Engineer: The target is a putative PIN-family toxin component of a toxin-antitoxin system from Cytophagales, possibly one domain of it.

Target sequence: MSAKRAILDTNLWISFLISKNTLIETLLSTKKLQLVFSNELLDEFIEVAKRPKLKAYFTSNSVENLLRLFSEYAELIEVTSVINICRDYKDNFLLALAIDSQADFLVTGDNDLLVLKNIRDTEIISFAELIEKLKA

Starting nanobody, numbered sequentially rather than by an antibody scheme: EVQLVESGGGLVQPGGSLRLSCTTSTSLRFLLKTGWYRQAPGKQRELVASIIIGGIKSYADSMKGRFTISRDNARNTVFLEMNNLTTEDTAVYYCNAGRTGPADSKDSYWGQGTQVTVSS

Predicted structure:
Amino acid sequence: MSAKRAILDTNLWISFLISKNTLIETLLSTKKLQLVFSNELLDEFIEVAKRPKLKAYFTSNSVENLLRLFSEYAELIEVTSVINICRDYKDNFLLALAIDSQADFLVTGDNDLLVLKNIRDTEIISFAELIEKLKA
Amino acid sequence: EVQLVESGGGLVQPGGSLRLSCTTSTSLRFLLKTGWYRQAPGKQRELVASIIIGGIKSYADSMKGRFTISRDNARNTVFLEMNNLTTEDTAVYYCNAGRTGPADSKDSYWGQGTQVTVSS
């Protein structure tokens, strides 16, 4: 089975760091999941992960290990679409990335995105829903 | 397609230093991982140093402390500074860049190599 291609939002990655959730590493290494990023999304993650308020919750090693994971498993997409569906620019950027990448999933906990259900062929789902869809 | 051009190789005495440069034809921001490999005569190509997104650097154990990798995104250039060279460092040095991160991606690009010779 080919890997499903998914966009995970920055808050989800930060949540994985705080909770020390390693399930995503397993999904990537077993080729059940392919990460979709853009430079803008990567830059956002790096910027947020370096914030002083959050550094108390992780080690520098855990952020470094996640960046190594991205460098091994991420696909970089150049985003050219302009989307104005949501009020928040960051949500619209995620929708644009979904359109330009044709990802299978946009994975988020943001209700403003989840209520949309889909953008074109991309399903907008929670992480729990992603795990259900990847059961084999 | 990404083209990589190495420079800075040459002949140097033991204990000497060299700085290798690798200029890429595309913006470094689209390359998740860049690095330097080397191949000595009769040996397999081996990793020397790599640098990934976020500026995270990795070195082969034997090069640690002597070699430094860096990137200049404005010049699309990756550098390898080599200090305290020995005859065992004699090799052709290759720049490498990958475009994607998938485990079975075949998008990996190599330069032509630059010769480093350490001899008395």

Analyst: Every structure and binding effect here is a computational prediction, not a measurement.

Engineer: Is L32N+G101K+P102V bad news for binding?

Analyst: No, it's predicted to be good news, and this mutant becomes the running best. In CDR1, L32 lay against target S71, A74 and L76; N32 hydrogen-bonds to the backbone of S71 and A74, plausibly anchoring the loop. In CDR3, K101 grazes target Q34 and V102 rests on target R5. Binder K106 replaces K33 in a salt bridge with target E72. No single edit can take the credit.

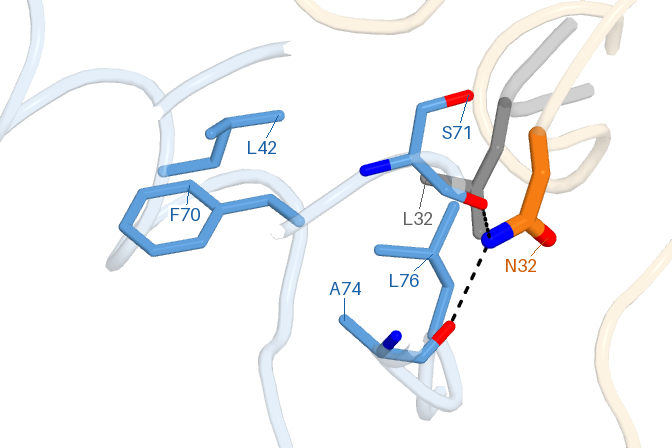
L32N beside target S71, A74 and L76, with the old side chain gray, the new one orange and target residues blue. The close-ups each come from a single predicted structure, whose polar contacts are dashed; the description keeps to bonds found in a majority of the models.

Engineer: True or false: N32W+T100S+D104W binds less tightly than the running best.

Analyst: True, far less tightly by prediction. W32 spreads over target L42, F70 and L76 but gives up the hydrogen bonds to S71, while binder I53 loses F70 and S71, perhaps crowded out. CDR3's S100 no longer rests on target Y73 and A74, though W104 reaches target A3. Covering more surface seems a poor trade for the existing fit.

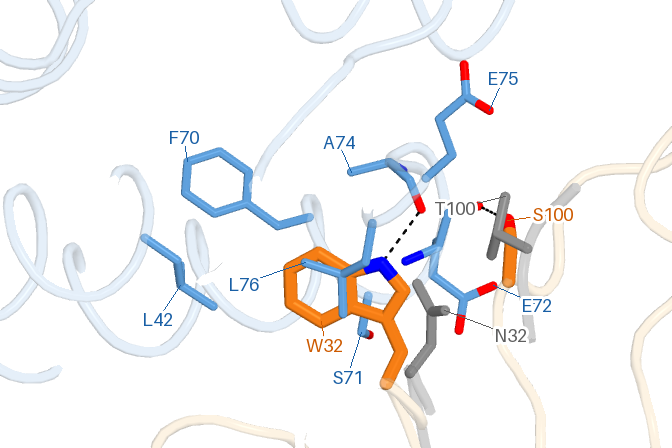
N32W and T100S near target F70, S71, E72 and A74.

Engineer: Does R29Y+G54P+D104A cost us any binding?

Analyst: Yes, a large loss is predicted, with no reliable placement on the target. CDR1's R29 had contacted target N39 and paired with D43, and D104 had a backbone hydrogen bond to target Q34. CDR2's G54 skimmed target I46 and L67; proline there might distort the loop, but the culprit is unclear.

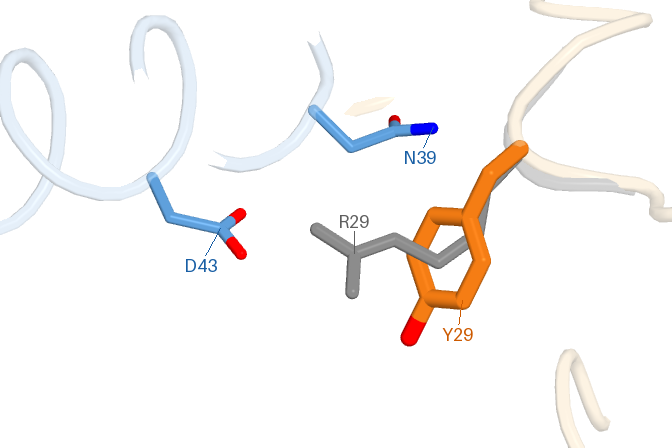
R29Y laid onto the earlier design's pose, beside target N39 and D43.

Engineer: What would you expect from R29G+I52T?

Analyst: Expect much weaker binding; no convincing complex emerges. Glycine removes the side chain that reached target N39 and D43. Threonine puts a smaller, polar group where CDR2's I52 leaned on target R68 and S71. Either could weaken the packing.

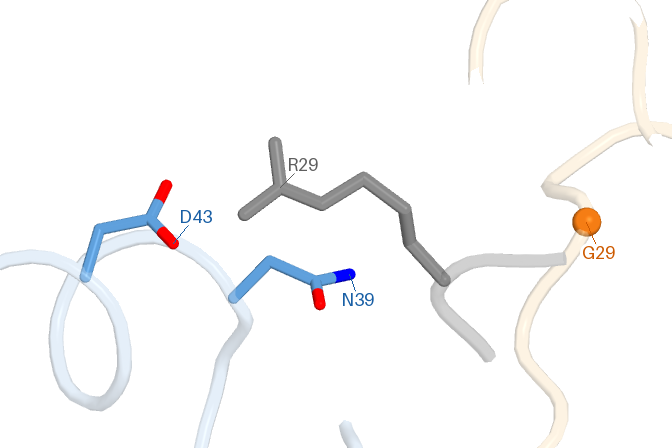
R29G superimposed on the earlier pose, with target N39 and D43.

Engineer: What's the binding verdict on G54S+A103I?

Analyst: Unfavorable: far weaker predicted binding, without a trustworthy pose. G54 only brushed target I46 and L67, and CDR3's A103 only brushed target Q34, so lost contacts don't explain it. The loops may need glycine's flexibility or a small residue at these spots.

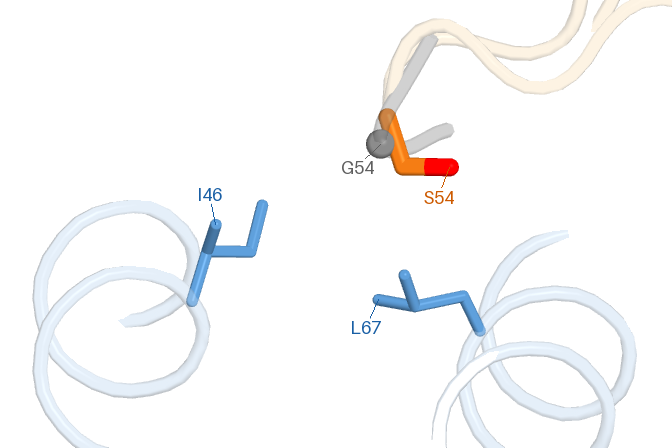
G54S placed in the earlier pose, near target I46 and L67.

Engineer: Is I53P+G54S bad news?

Analyst: Yes, very bad news for predicted binding, and the pose is uncertain. CDR2's I53 sat on a largely hydrophobic patch of target L42, F70, S71 and L76, which proline would probably cover poorly. G54S recurs, though, and could be responsible by itself.

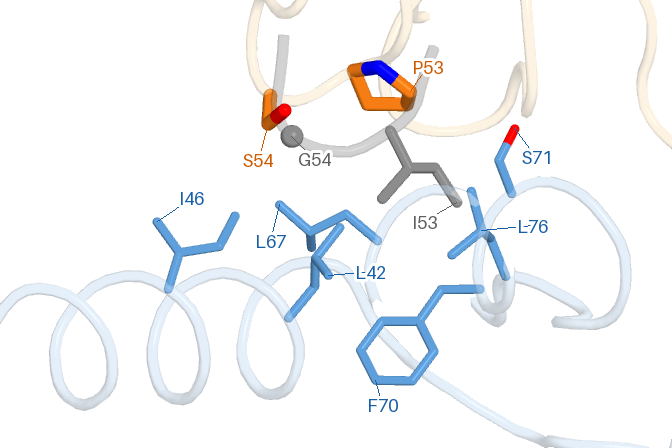
I53P and G54S laid onto the earlier pose, by target L42, I46, L67 and F70.

Engineer: True or false: F30Y+T100D weakens binding.

Analyst: True, the modelled binding is weaker. CDR1's Y30 lies against target E78 just as F30 did. T100, however, hydrogen-bonded to the backbone of target E72 and packed against Y73 and A74, whereas D100 hardly engages them. An acid probably fares badly near target E72 and E75.

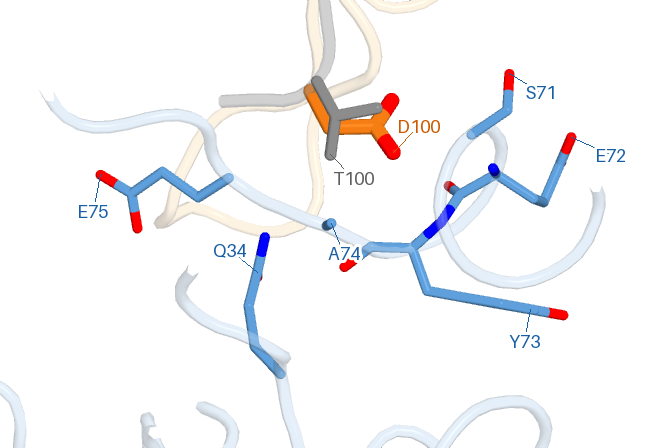
T100D alongside target E72, Y73, A74 and E75.

Engineer: Does F30Y+V102R cost anything in binding?

Analyst: No, it's predicted to gain, and it becomes the running best. Y30 keeps the contact with target E78. R102 still lies against target R5, despite their like charges, and adds a hydrogen bond to the backbone of target S101, which may outweigh the repulsion. Since F30Y appears in both mutants, T100D looks likelier to have caused the previous loss.

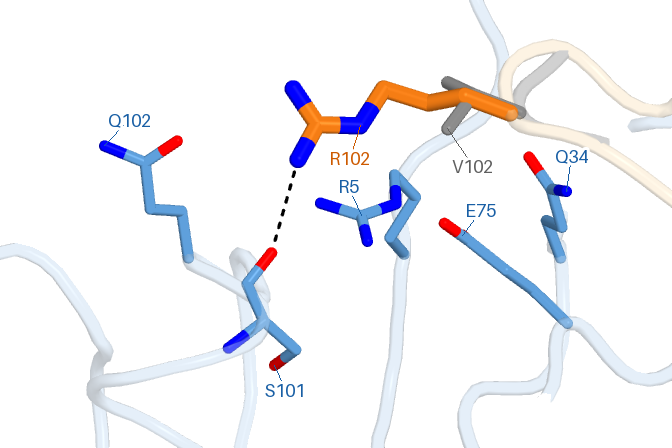
V102R near target R5 and S101.

Engineer: What should we expect from R29G+N32F+K101R?

Analyst: Expect a steep drop in binding, with no dependable pose. G29 cannot form the salt bridge to target D43, and phenylalanine cannot supply N32's side-chain hydrogen bonds around target S71 and A74. K101 held target Q34 through its backbone, which arginine could in principle preserve, so the CDR1 edits are more suspect.

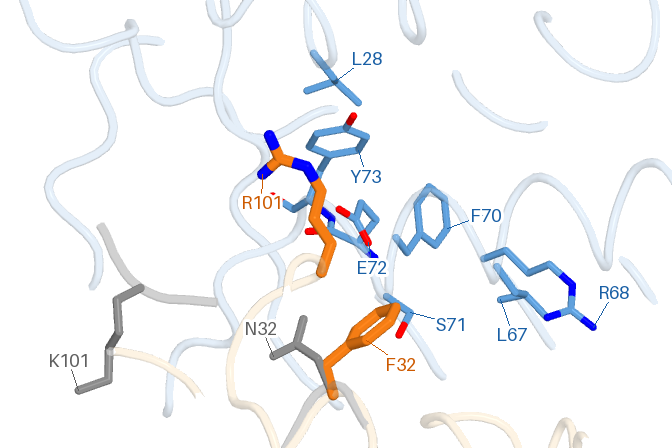
N32F and K101R overlaid on the earlier pose, near target F70, S71 and E72.

Engineer: What's the verdict on R29L+L31I+I56L?

Analyst: Indifferent: no real predicted change, so the running best stays. L29 keeps target N39 but loses the D43 salt bridge, suggesting that bridge is dispensable. CDR1's I31 just grazes target L76, as L31 did. In CDR2, L56 retains I56's contacts with target E64 and L67 and adds R68, while binder I53 slips off target L76. Small gains and losses may cancel.

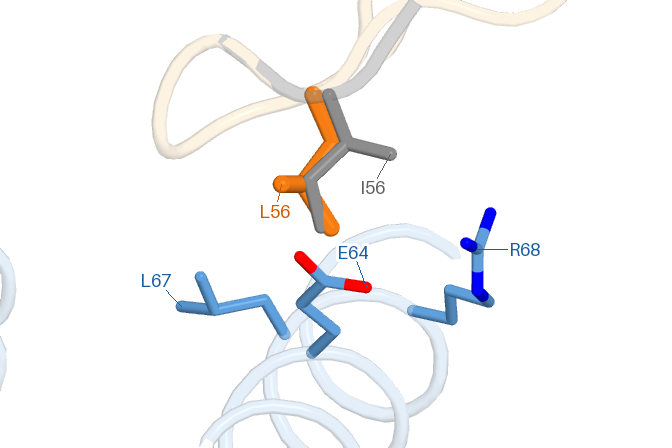
I56L against target E64, L67 and R68.

Engineer: Is Y30L+D104F bad news for the binder?

Analyst: No, it's good news: predicted binding strengthens, and we carry both edits forward. L30 takes over the contact with target E78. D104 had a salt bridge with target K31 and a backbone hydrogen bond to Q34; F104 instead nestles against target A3, K31, Q34 and Y73. Lysine and glutamine have nonpolar stretches that a ring can cover, which may be worth more than the charge pair. Binder T100 also picks up target Y73.

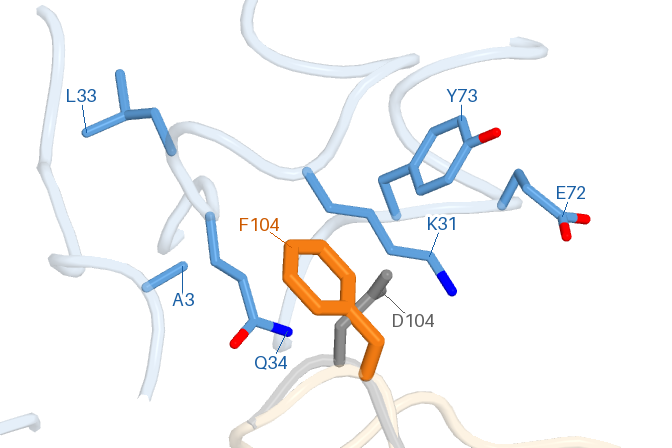
D104F among target A3, K31, Q34 and Y73.

Engineer: True or false: R29I+I53R binds less tightly than the running best.

Analyst: True, the computed loss is large and no pose is credible. I29 cannot pair with target D43, but leucine was tolerated there. The likelier problem is R53, which would push a charge into the greasy patch of target L42, F70 and L76.

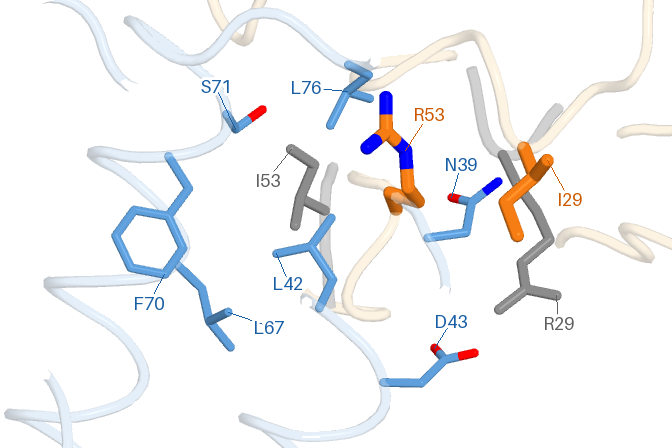
I53R and R29I set on the earlier pose, with target N39, L42, D43 and F70.

Engineer: Does I52L+I53V+I56L cost us binding?

Analyst: Yes, a great deal by prediction, leaving no reliable complex. These isoleucines covered the target helix from E64 to S71, with I53 also reaching L42 and L76. I56L was tolerated earlier, pointing to the reshaped 52 or shortened 53. Hydrophobicity alone is apparently not enough.

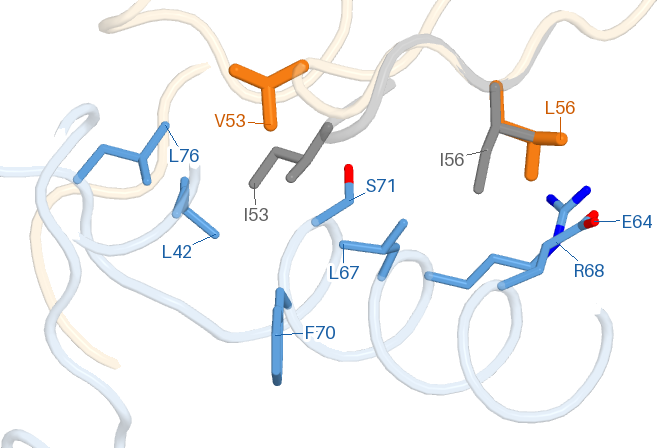
I53V and I56L mapped onto the earlier pose, by target L42, E64, L67 and F70.

Engineer: What would you expect with I56P+F104D?

Analyst: Expect much weaker binding, with the placement in doubt. D104 gives up the ring that covered target A3, K31, Q34 and Y73, but earlier designs docked with aspartate there. That casts suspicion on proline, which may bend CDR2 where I56 met target E64, L67 and R68.

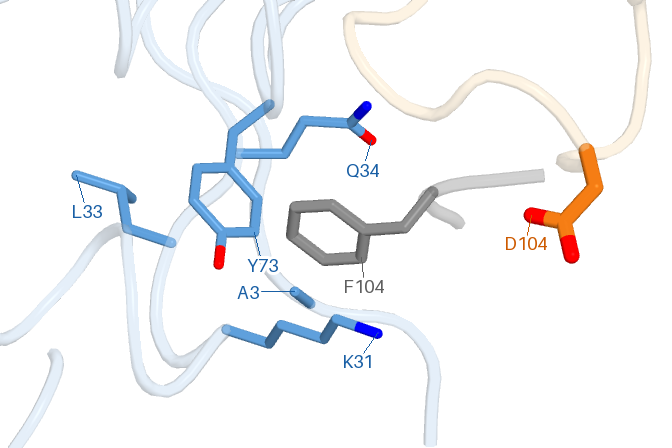
F104D laid onto the earlier pose, near target A3, K31, Q34 and Y73.

Engineer: And the verdict on I52D+F104H?

Analyst: Unfavorable: predicted binding weakens. D52 keeps target S71 but loses R68, forming no salt bridge despite the opposite charge. H104 hydrogen-bonds to the backbone of target L33 yet lets go of A3 and Y73. Binder N32 also loses a hydrogen bond to target S71. Both sites seem to prefer nonpolar packing.

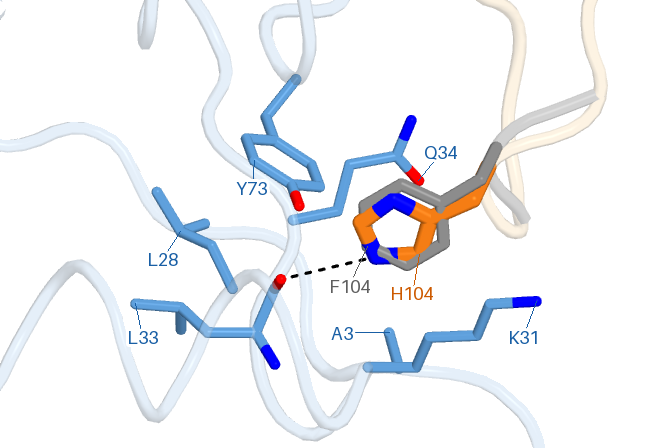
F104H beside target K31, L33 and Q34.

Engineer: Is R29P+F104K bad news?

Analyst: Yes, the prediction is weaker binding. P29 touches target N39 without the D43 bridge. K104 keeps target A3, K31 and Q34 but misses Y73. Binder T100 loses target E72 and Y73, and binder A103 its backbone bond to target Q34, suggesting that the ring helps seat CDR3.

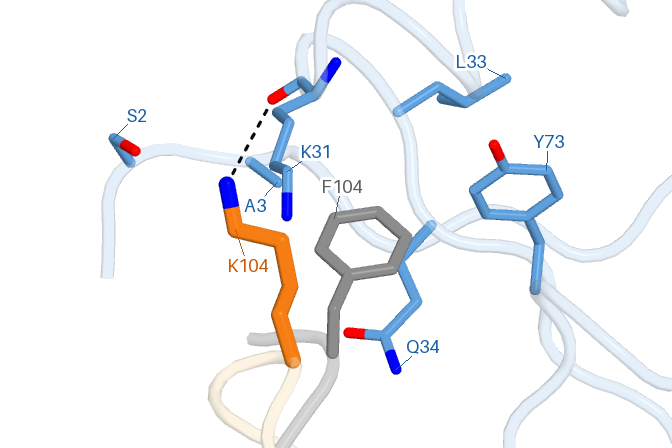
F104K near target A3, K31, Q34 and Y73.

Engineer: True or false: R102H+A103T+F104V binds less tightly.

Analyst: True, as modelled. H102 only skims target R5, where arginine packed. T103 moves against target A3, K31 and Q34, but V104 makes no lasting contact, and binder T100 again loses target E72 and Y73. The smaller side chains apparently cannot stand in for phenylalanine.

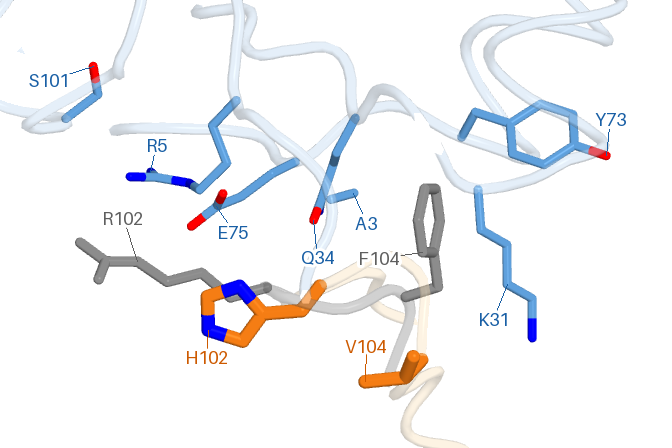
R102H and F104V with target A3, R5, K31 and Q34.

Engineer: Does N32R+I56F cost any binding?

Analyst: Yes, the predicted loss is large. R32 still touches target S71 but lacks asparagine's hydrogen bonds to S71 and A74 and its contact with L76. F56 keeps target E64 and L67 but loses R68. Binder I53 and S58 gain hydrogen bonds to target S71 and R68 respectively, seemingly too little to compensate.

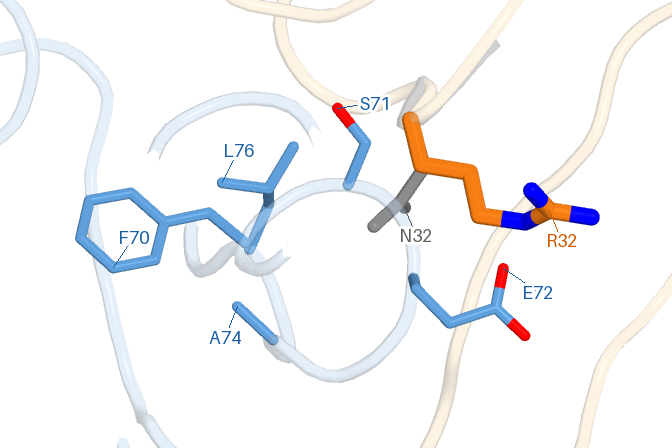
N32R beside target S71, A74 and L76.

Engineer: Which design is best overall?

Analyst: The one carrying F30L+L32N+G101K+P102R+D104F relative to the start. It is predicted to bind far better, with a confidently modelled interface.

Its sequence: EVQLVESGGGLVQPGGSLRLSCTTSTSLRLLNKTGWYRQAPGKQRELVASIIIGGIKSYADSMKGRFTISRDNARNTVFLEMNNLTTEDTAVYYCNAGRTKRAFSKDSYWGQGTQVTVSS

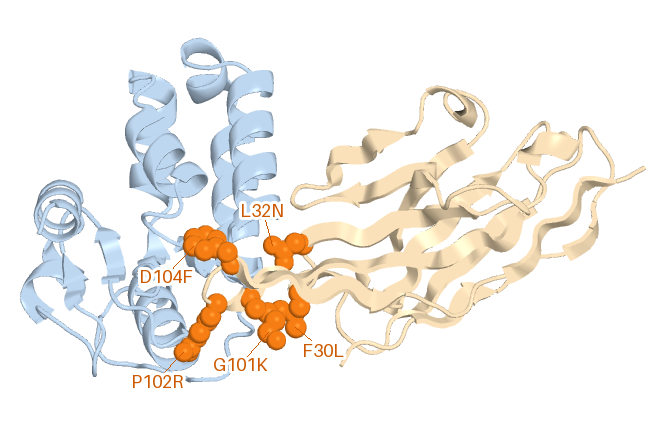
The whole final complex, target pale blue and binder pale orange, with side chains that differ from the start as orange spheres.

Engineer: What does this target want from a binder?

Analyst: The edits came in groups, so single-position preferences are inferences. The predictions favor asparagine at binder 32, hydrogen-bonding to the backbone of target S71 and A74. They favor isoleucines at 52 and 53, covering target R68, S71 and the L42, F70 and L76 patch, with glycine at 54 and isoleucine or leucine at 56.

In CDR3 they favor threonine at 100 against target E72 to A74, backbone bonds from 101 and 103 to target Q34, arginine at 102, phenylalanine at 104 against target A3, K31, Q34 and Y73, and lysine at 106 paired with target E72. Binder 29 accepts arginine or leucine, and 30 accepts leucine or an aromatic ring.

They disfavor bulky residues at binder 32, glycine at 29, prolines in CDR2, charges at 52 or 53, an acid at 100, and small or polar replacements for the phenylalanine at 104.